Designing a minibinder for translation initiation factor IF-1

The target is translation initiation factor IF-1: MIETSGVIEKEQGNGFYLVTLEQPEGHQCLCRAAGKLTKFRIKLLAGDKVLVEISPYDLTRGRITYRERNAGAGGGRGGPKSSGNRPGGPRRK

The starting binder is: SREARFARKIATVVRKTRAAIRRVEALIRRPSVSPGLVAEARDVMRQARGQERKILRAQRRGRPYAEVKSHYNKLMVLLMMLERIRSEAEAQ

Predicted structure:
């Protein structure tokens, strides 16, 4: 198996996510979240950067194994300084 | 041209894939390489050869860019798998 980065394009429903890989650029995989992400209640939304484990038996299918924390890119970066740090485990924003 | 650039990308990935297959074939002959990794390597090499044939056939037939790109992307994934397999085999 190979693990590579991608961005969630959209939720397909029924636990599936369409992910566009960064390498190879533009390759799309229909993915499910790995059980550990569900177990730890990691939310997956369109725009999230993720790692995908690609199936060697169907190269258009994969499993999301990790959601990158968006500390530098997603949280509060669009304007003036925001009020504060709020640590507390993996967060989306 | 954009068409010529894509043709060069195809030529590059095909060349790298052939080299990776030769290297992986040599490595998996070593008795130190686990049977599971050998089986994975053989399957990935088989798929890579298949996608190479599909790319080259689609090019000769003048198939639409999206179809050729789909095969190219699959071959790129398989090359990434071959490179990881090579690295793991070398570590064993």
């Amino acid at each position: 198996m190979i693990e590579t980065s991608g961005v969630i394009e959209k939720e397909q429903g029924n636990g599936f996510y369409l992910v566009t890989l960064e390498q190879p650029e533009g390759h799309q995989c229909l993915c499910r979240a790995a059980g550990k992400l569900t177990k730890f209640r990691i939310k997956l939304l369109a725009g999230d950067k993720v790692l995908v484990e690609i199936s060697p038996y169907d190269l258009t299918r994969g499993r999301i194994t990790y959601r990158e924390r968006n500390a530098g890119a997603g949280g509060g970066r669009g304007g003036p300084k925001s009020s504060g740090n709020r640590p507390g485990g993996p967060r989306r924003k | 041209s954009r068409e010529a650039r894509f043709a060069r990308k195809i030529a590059t990935v095909v060349r790298k894939t052939r080299a990776a297959i030769r290297r992986v074939e040599a490595l998996i002959r070593r008795p130190s390489v686990s049977p599971g990794l050998v089986a994975e390597a053989r399957d990935v090499m088989r798929q890579a050869r298949g996608q190479e044939r599909k790319i080259l056939r689609a090019q000769r037939r003048g198939r639409p860019y999206a179809e050729v790109k789909s095969h190219y992307n699959k071959l790129m994934v398989l090359l990434m798998m071959l490179e990881r397999i090579r690295s793991e085999a070398e570590a064993q």

Every structure and outcome here comes from a computed prediction of the interface, not from measurement.

1. Valine in place of the binder's Met81: keep or toss? Toss; predicted binding worsens greatly. From the binder's third helix, methionine reaches the target's Ile2, Ile54 and Pro56. With valine, no reliable binding arrangement emerges, perhaps because it is too small for this hydrophobic patch. The starting binder remains the working design.

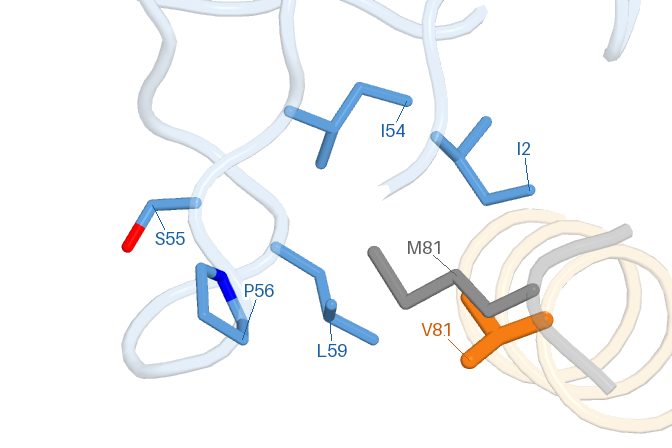
Valine (orange) in place of Met81 (gray), with target residues including Ile2, Ile54 and Pro56 in blue. Each close-up shows one of several predicted models, with close polar atoms joined by dashes; the discussion ignores those that don't recur across predictions.

2. How does valine in place of Asn73 compare with the working design? It probably underperforms by a wide margin. Asparagine, also on helix 3, rests against the target's Pro24 and His27, whereas the variant cannot be placed with confidence. This spot may prefer a polar side chain.

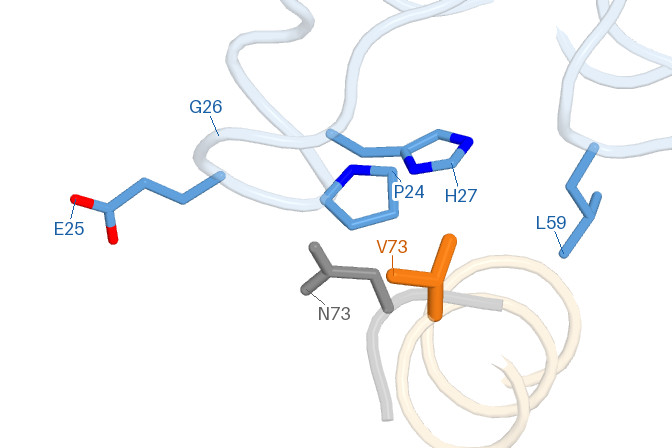
Valine in place of Asn73, near target Pro24 and His27.

3. Does methionine in place of Arg84 strengthen, weaken or preserve binding? Weakens it, by this estimate. This helix 3 arginine hydrogen-bonds to the backbone of target Met1 and lies against Ile2. Methionine retains only the Ile2 contact, and binder Met81 loses target Ile54. Polarity may matter beside the target's chain end, so arginine stays.

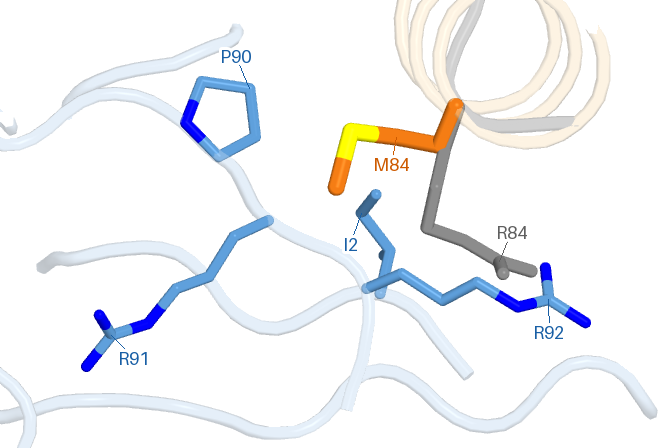
Methionine in place of Arg84 near target Ile2, with the old binder overlaid on the new pose.

4. Glutamine in place of Val77: keep or toss? Toss; modelled binding falls sharply. Valine, on helix 3, touches the target's Pro24 and Ile54, while glutamine yields no convincing complex. Burying a polar amide between these nonpolar groups is probably costly.

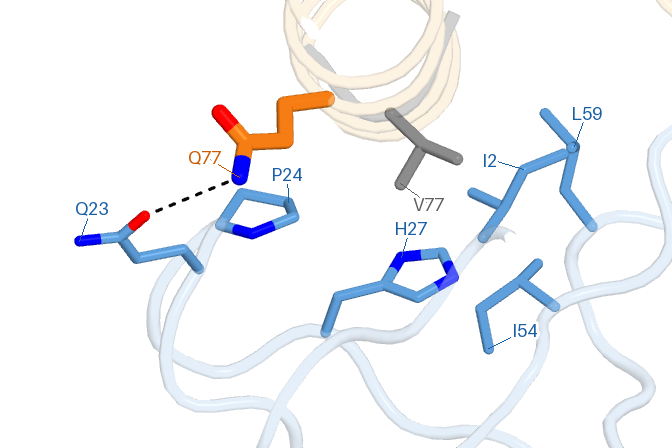
Glutamine in place of Val77, near target Pro24 and Ile54.

5. How does histidine in place of Met81 fare against the working design? It probably does far worse. Methionine's fit against target Ile2, Ile54 and Pro56 gives way to an uncertain placement of the binder. A rigid, polar ring seems ill suited to this greasy surface.

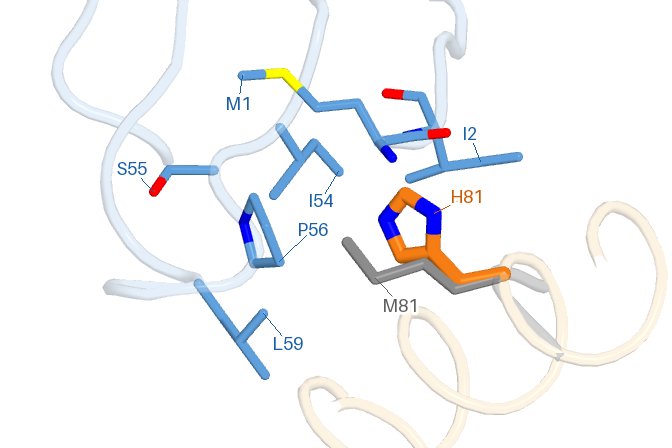
Histidine in place of Met81, overlaid on the earlier pose near target Ile2, Ile54 and Pro56.

6. Would valine in place of Met80 strengthen, weaken or preserve binding? The prediction is much weaker binding. Methionine extends from helix 3 to the target's Ile2 and Gln23. The variant has no dependable pose, possibly because valine is too short to span them.

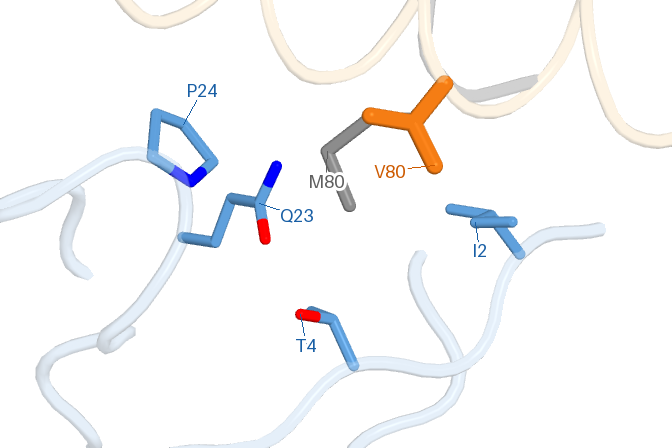
Valine in place of Met80, overlaid on the earlier pose near target Ile2 and Gln23.

7. Glycine in place of Lys74: keep or toss? Toss; computed binding is far poorer. Lysine leans on target Leu59, but with glycine the binder sits differently and this position only grazes target Gln23. Glycine offers no side chain for packing and may also loosen helix 3.

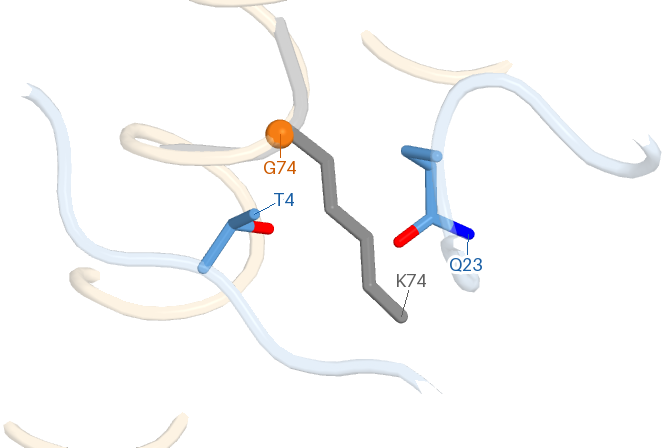
Glycine in place of Lys74 near target Thr4 and Gln23, with the old binder overlaid on the new pose.

8. How does tyrosine in place of Met76 compare with the working design? It probably outperforms it, and is carried forward. This helix 3 methionine touches only target Pro24. Tyrosine keeps that contact while also lying against and hydrogen-bonding to Gln23. Its flat ring may suit this target loop better.

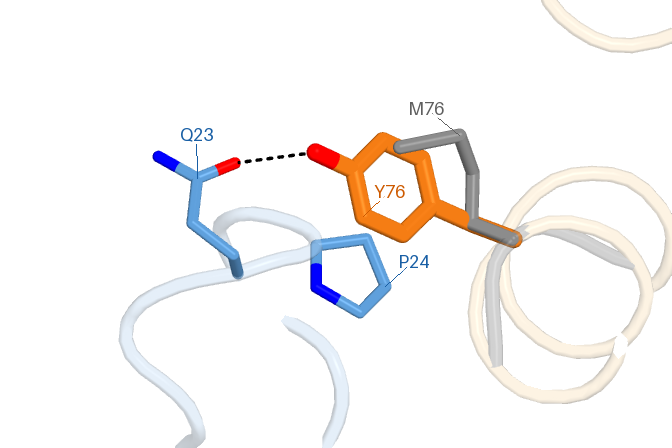
Tyrosine in place of Met76, near target Gln23 and Pro24.

9. Do leucine in place of Phe6, alanine in place of Val44 and leucine in place of Val77 together strengthen, weaken or preserve binding? They strengthen it, by this estimate, and all join the working design. Positions 6 and 44, on helices 1 and 2, make no consistent target contact before or after. Leu77 keeps target Pro24 and Ile54 and adds Ile2, Leu21 and His27, although binder Met81 loses Ile54. Fuller hydrophobic packing is a plausible reason, but this step isolates no single mutation.

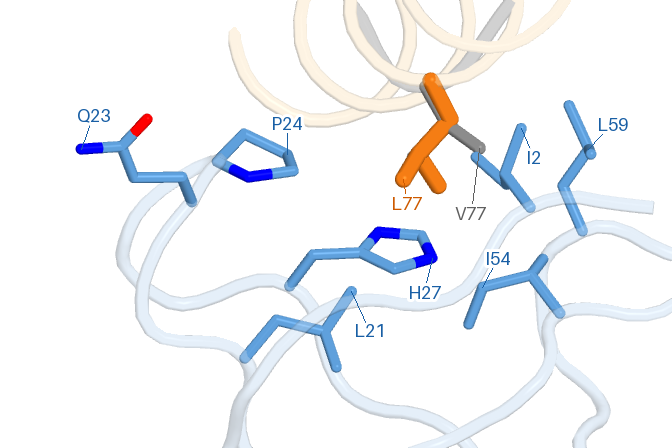
Leucine in place of Val77, near target Ile2, Leu21, Pro24, His27 and Ile54.

10. Histidine in place of Tyr76: keep or toss? Either; predicted binding is about the same, and tyrosine stays. Histidine gives up target Gln23, including the hydrogen bond, but still covers Pro24. A ring against the proline may therefore matter more than that bond.

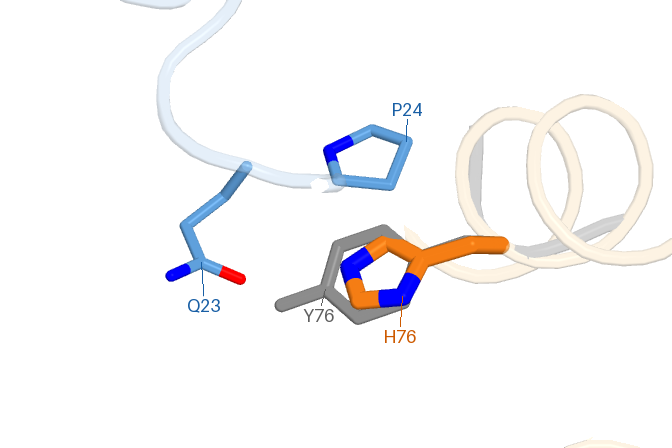
Histidine in place of Tyr76, near target Gln23 and Pro24.

11. How does isoleucine in place of Gln47 fare against the working design? It probably does better, and is adopted. On helix 2, glutamine's hydrogen bond to the backbone of target Pro56 is traded for packing against Pro56 and Tyr57, rings that likely favor a nonpolar neighbor. Binder Asp43 also gains packing and a hydrogen bond with Tyr57, and binder Leu77 reaches target Leu59.

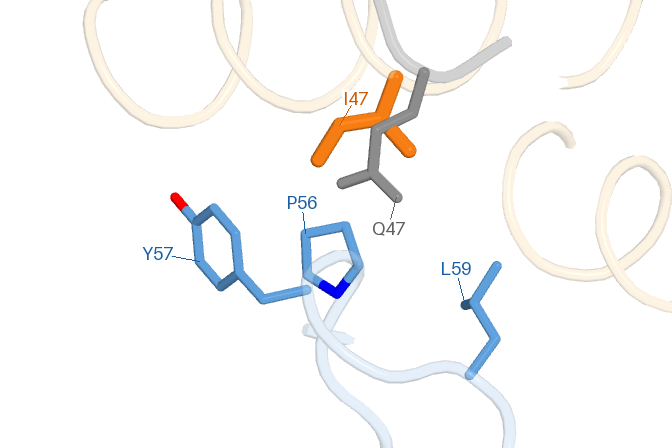
Isoleucine in place of Gln47, near target Pro56 and Tyr57.

12. Does methionine in place of Leu77 strengthen, weaken or preserve binding? Weakens it, as modelled, so leucine stays. Methionine holds on to target Pro24, His27 and Leu59 but loses the strand residues Leu21 and Ile54. Leucine's forked tip seems to fill this space better than an unbranched chain.

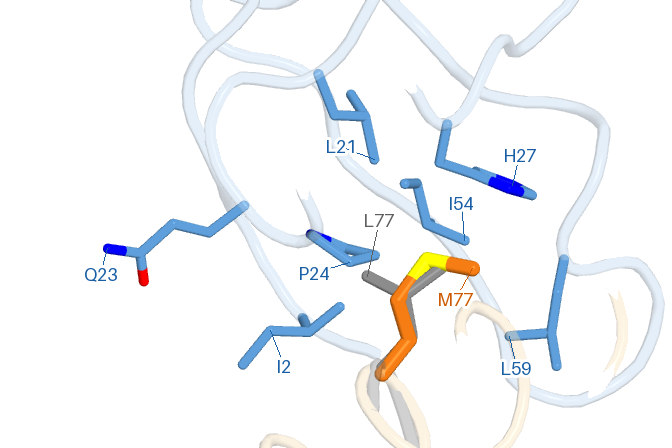
Methionine in place of Leu77, near target Leu21, Pro24 and Ile54.

13. Isoleucine in place of Met81: keep or toss? Either; expected binding hardly changes, and methionine stays. Isoleucine retains target Ile2 and Pro56 while losing Ile54 and Ser55, and binder Arg84 picks up Ile2. It may supply nonpolar bulk that valine lacks, though valine's result comes from an earlier working design.

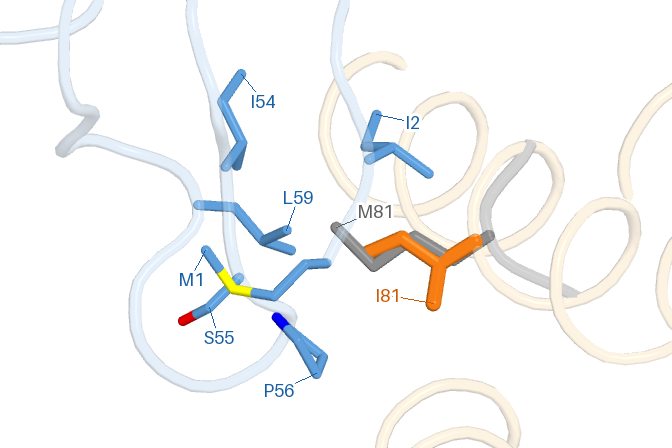
Isoleucine in place of Met81, near target Ile2, Ile54 and Pro56.

14. How does isoleucine in place of Arg84 compare with the working design? It probably falls far short. Arginine's hydrogen bond to target Met1 disappears, and isoleucine finds no lasting contact. The binder's Glu40, Met80 and Met81 also lose target Met1, Ile2 and Ile54, respectively. A nonpolar residue here again appears to unsettle its neighbors.

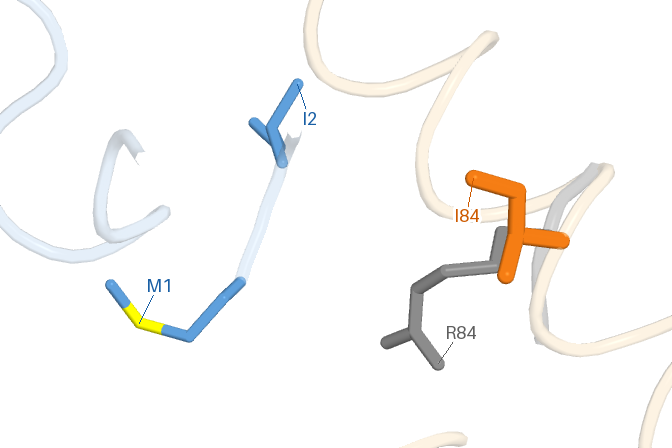
Isoleucine in place of Arg84, near target Met1 and Ile2.

15. Would aspartate in place of Asn73 strengthen, weaken or preserve binding? Preserve it, by this estimate; asparagine stays. Both sit against target Pro24 and His27. Unlike valine, aspartate is polar and shaped like asparagine, which may explain the tolerance.

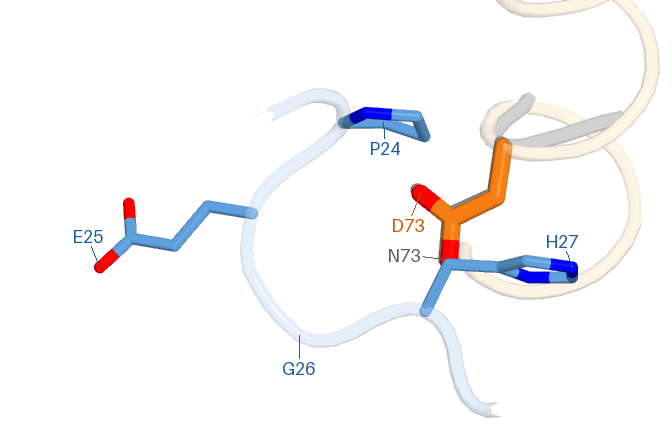
Aspartate in place of Asn73, near target Pro24 and His27.

16. Glutamate in place of Asp43, arginine in place of Tyr76 and valine in place of Leu77: keep or toss? Toss; predicted binding drops steeply. Glutamate touches target Tyr57 without aspartate's hydrogen bond. Arginine keeps target Pro24 and the bond to Gln23, but not the Gln23 packing. Valine loses target Leu21 and His27. Binder Met81 and Arg84 gain target Met1 and Ile2, respectively, apparently too little compensation. The blame cannot be assigned to one mutation.

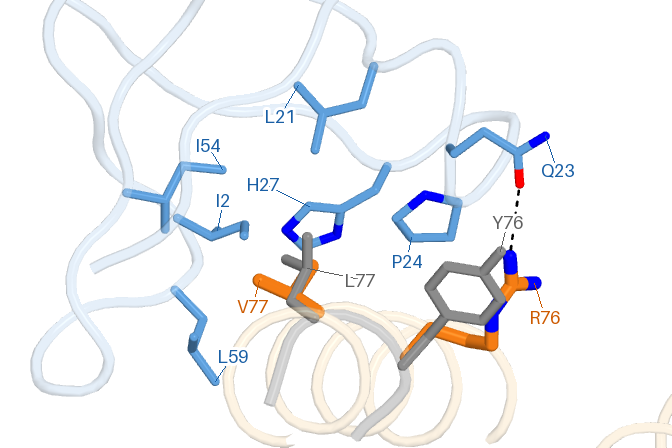
Valine in place of Leu77 and arginine in place of Tyr76, near target Leu21, Gln23, Pro24 and His27.

17. How does asparagine in place of Arg84 fare against the working design? It probably matches it, and arginine stays. Asparagine only brushes target Ile2, and binder positions 84 and 40 both lose their hydrogen bonds to target Met1. The contacts do not explain this tolerance; remaining polar may be enough.

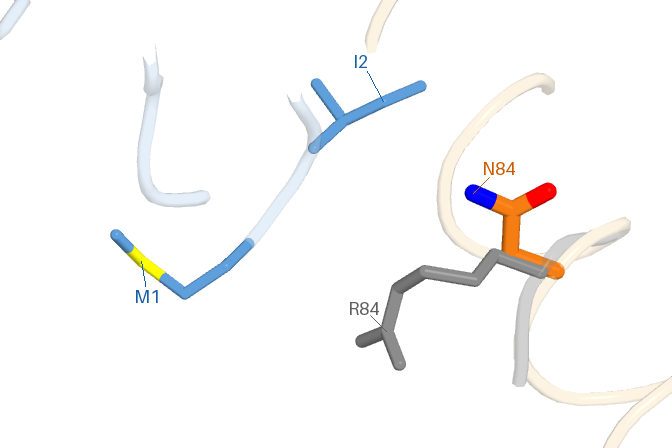
Asparagine in place of Arg84, near target Met1 and Ile2.

18. Do histidine in place of Glu40, glutamate in place of Lys69 and leucine in place of Lys74 together strengthen, weaken or preserve binding? They are predicted to weaken it greatly, and none is kept. Glu40 on helix 2 and Lys69 on helix 3 hydrogen-bond to the target backbone at Met1 and Glu25, respectively, while Lys74 meets target Leu59. The variant gives no trustworthy complex. Glutamate might repel Glu25, but the three effects cannot be separated.

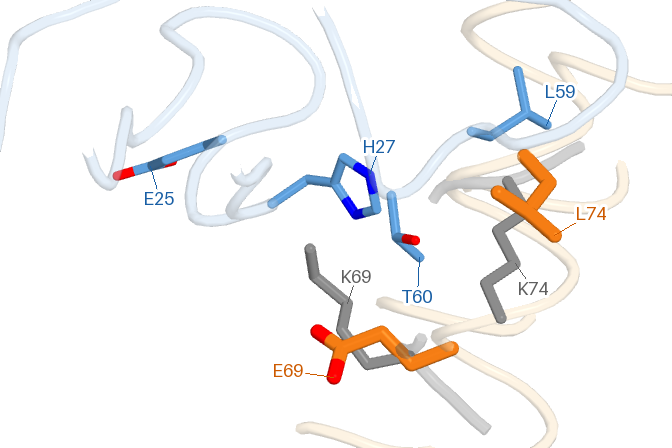
Leucine in place of Lys74 and glutamate in place of Lys69, near target Glu25 and Leu59.

The best design overall is the working design from step 11, which carries Leu6, Ala44, Ile47, Tyr76 and Leu77. It has a confidently modelled interface and is predicted to bind far better than the start.

Its sequence is: SREARLARKIATVVRKTRAAIRRVEALIRRPSVSPGLVAEARDAMRIARGQERKILRAQRRGRPYAEVKSHYNKLYLLLMMLERIRSEAEAQ

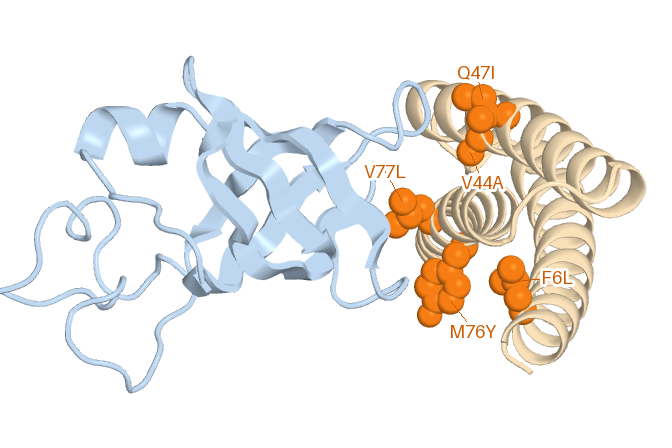
The final complex, with the target pale blue, the binder pale orange and side chains that differ from the start as orange spheres.

The predictions favor a hydrophobic center on binder helix 3. Leucine suits position 77, against target Leu21, Pro24, His27, Ile54 and Leu59, supported by binder Leu78, Met80 and methionine or isoleucine at 81. Tyrosine or histidine at 76 covers target Pro24. On helix 2, Ile47 meets target Pro56 and Tyr57, with binder Asp43 hydrogen-bonding to that tyrosine.

Around this center, they favor polar binder residues: asparagine or aspartate at 73, arginine or asparagine at 84, and retention of Lys74, Glu40 and Lys69, though the last two are changed only in combination. They argue against glutamine or methionine at 77, valine at 73, 80 or 81, histidine at 81, glycine at 74, and nonpolar side chains at 84.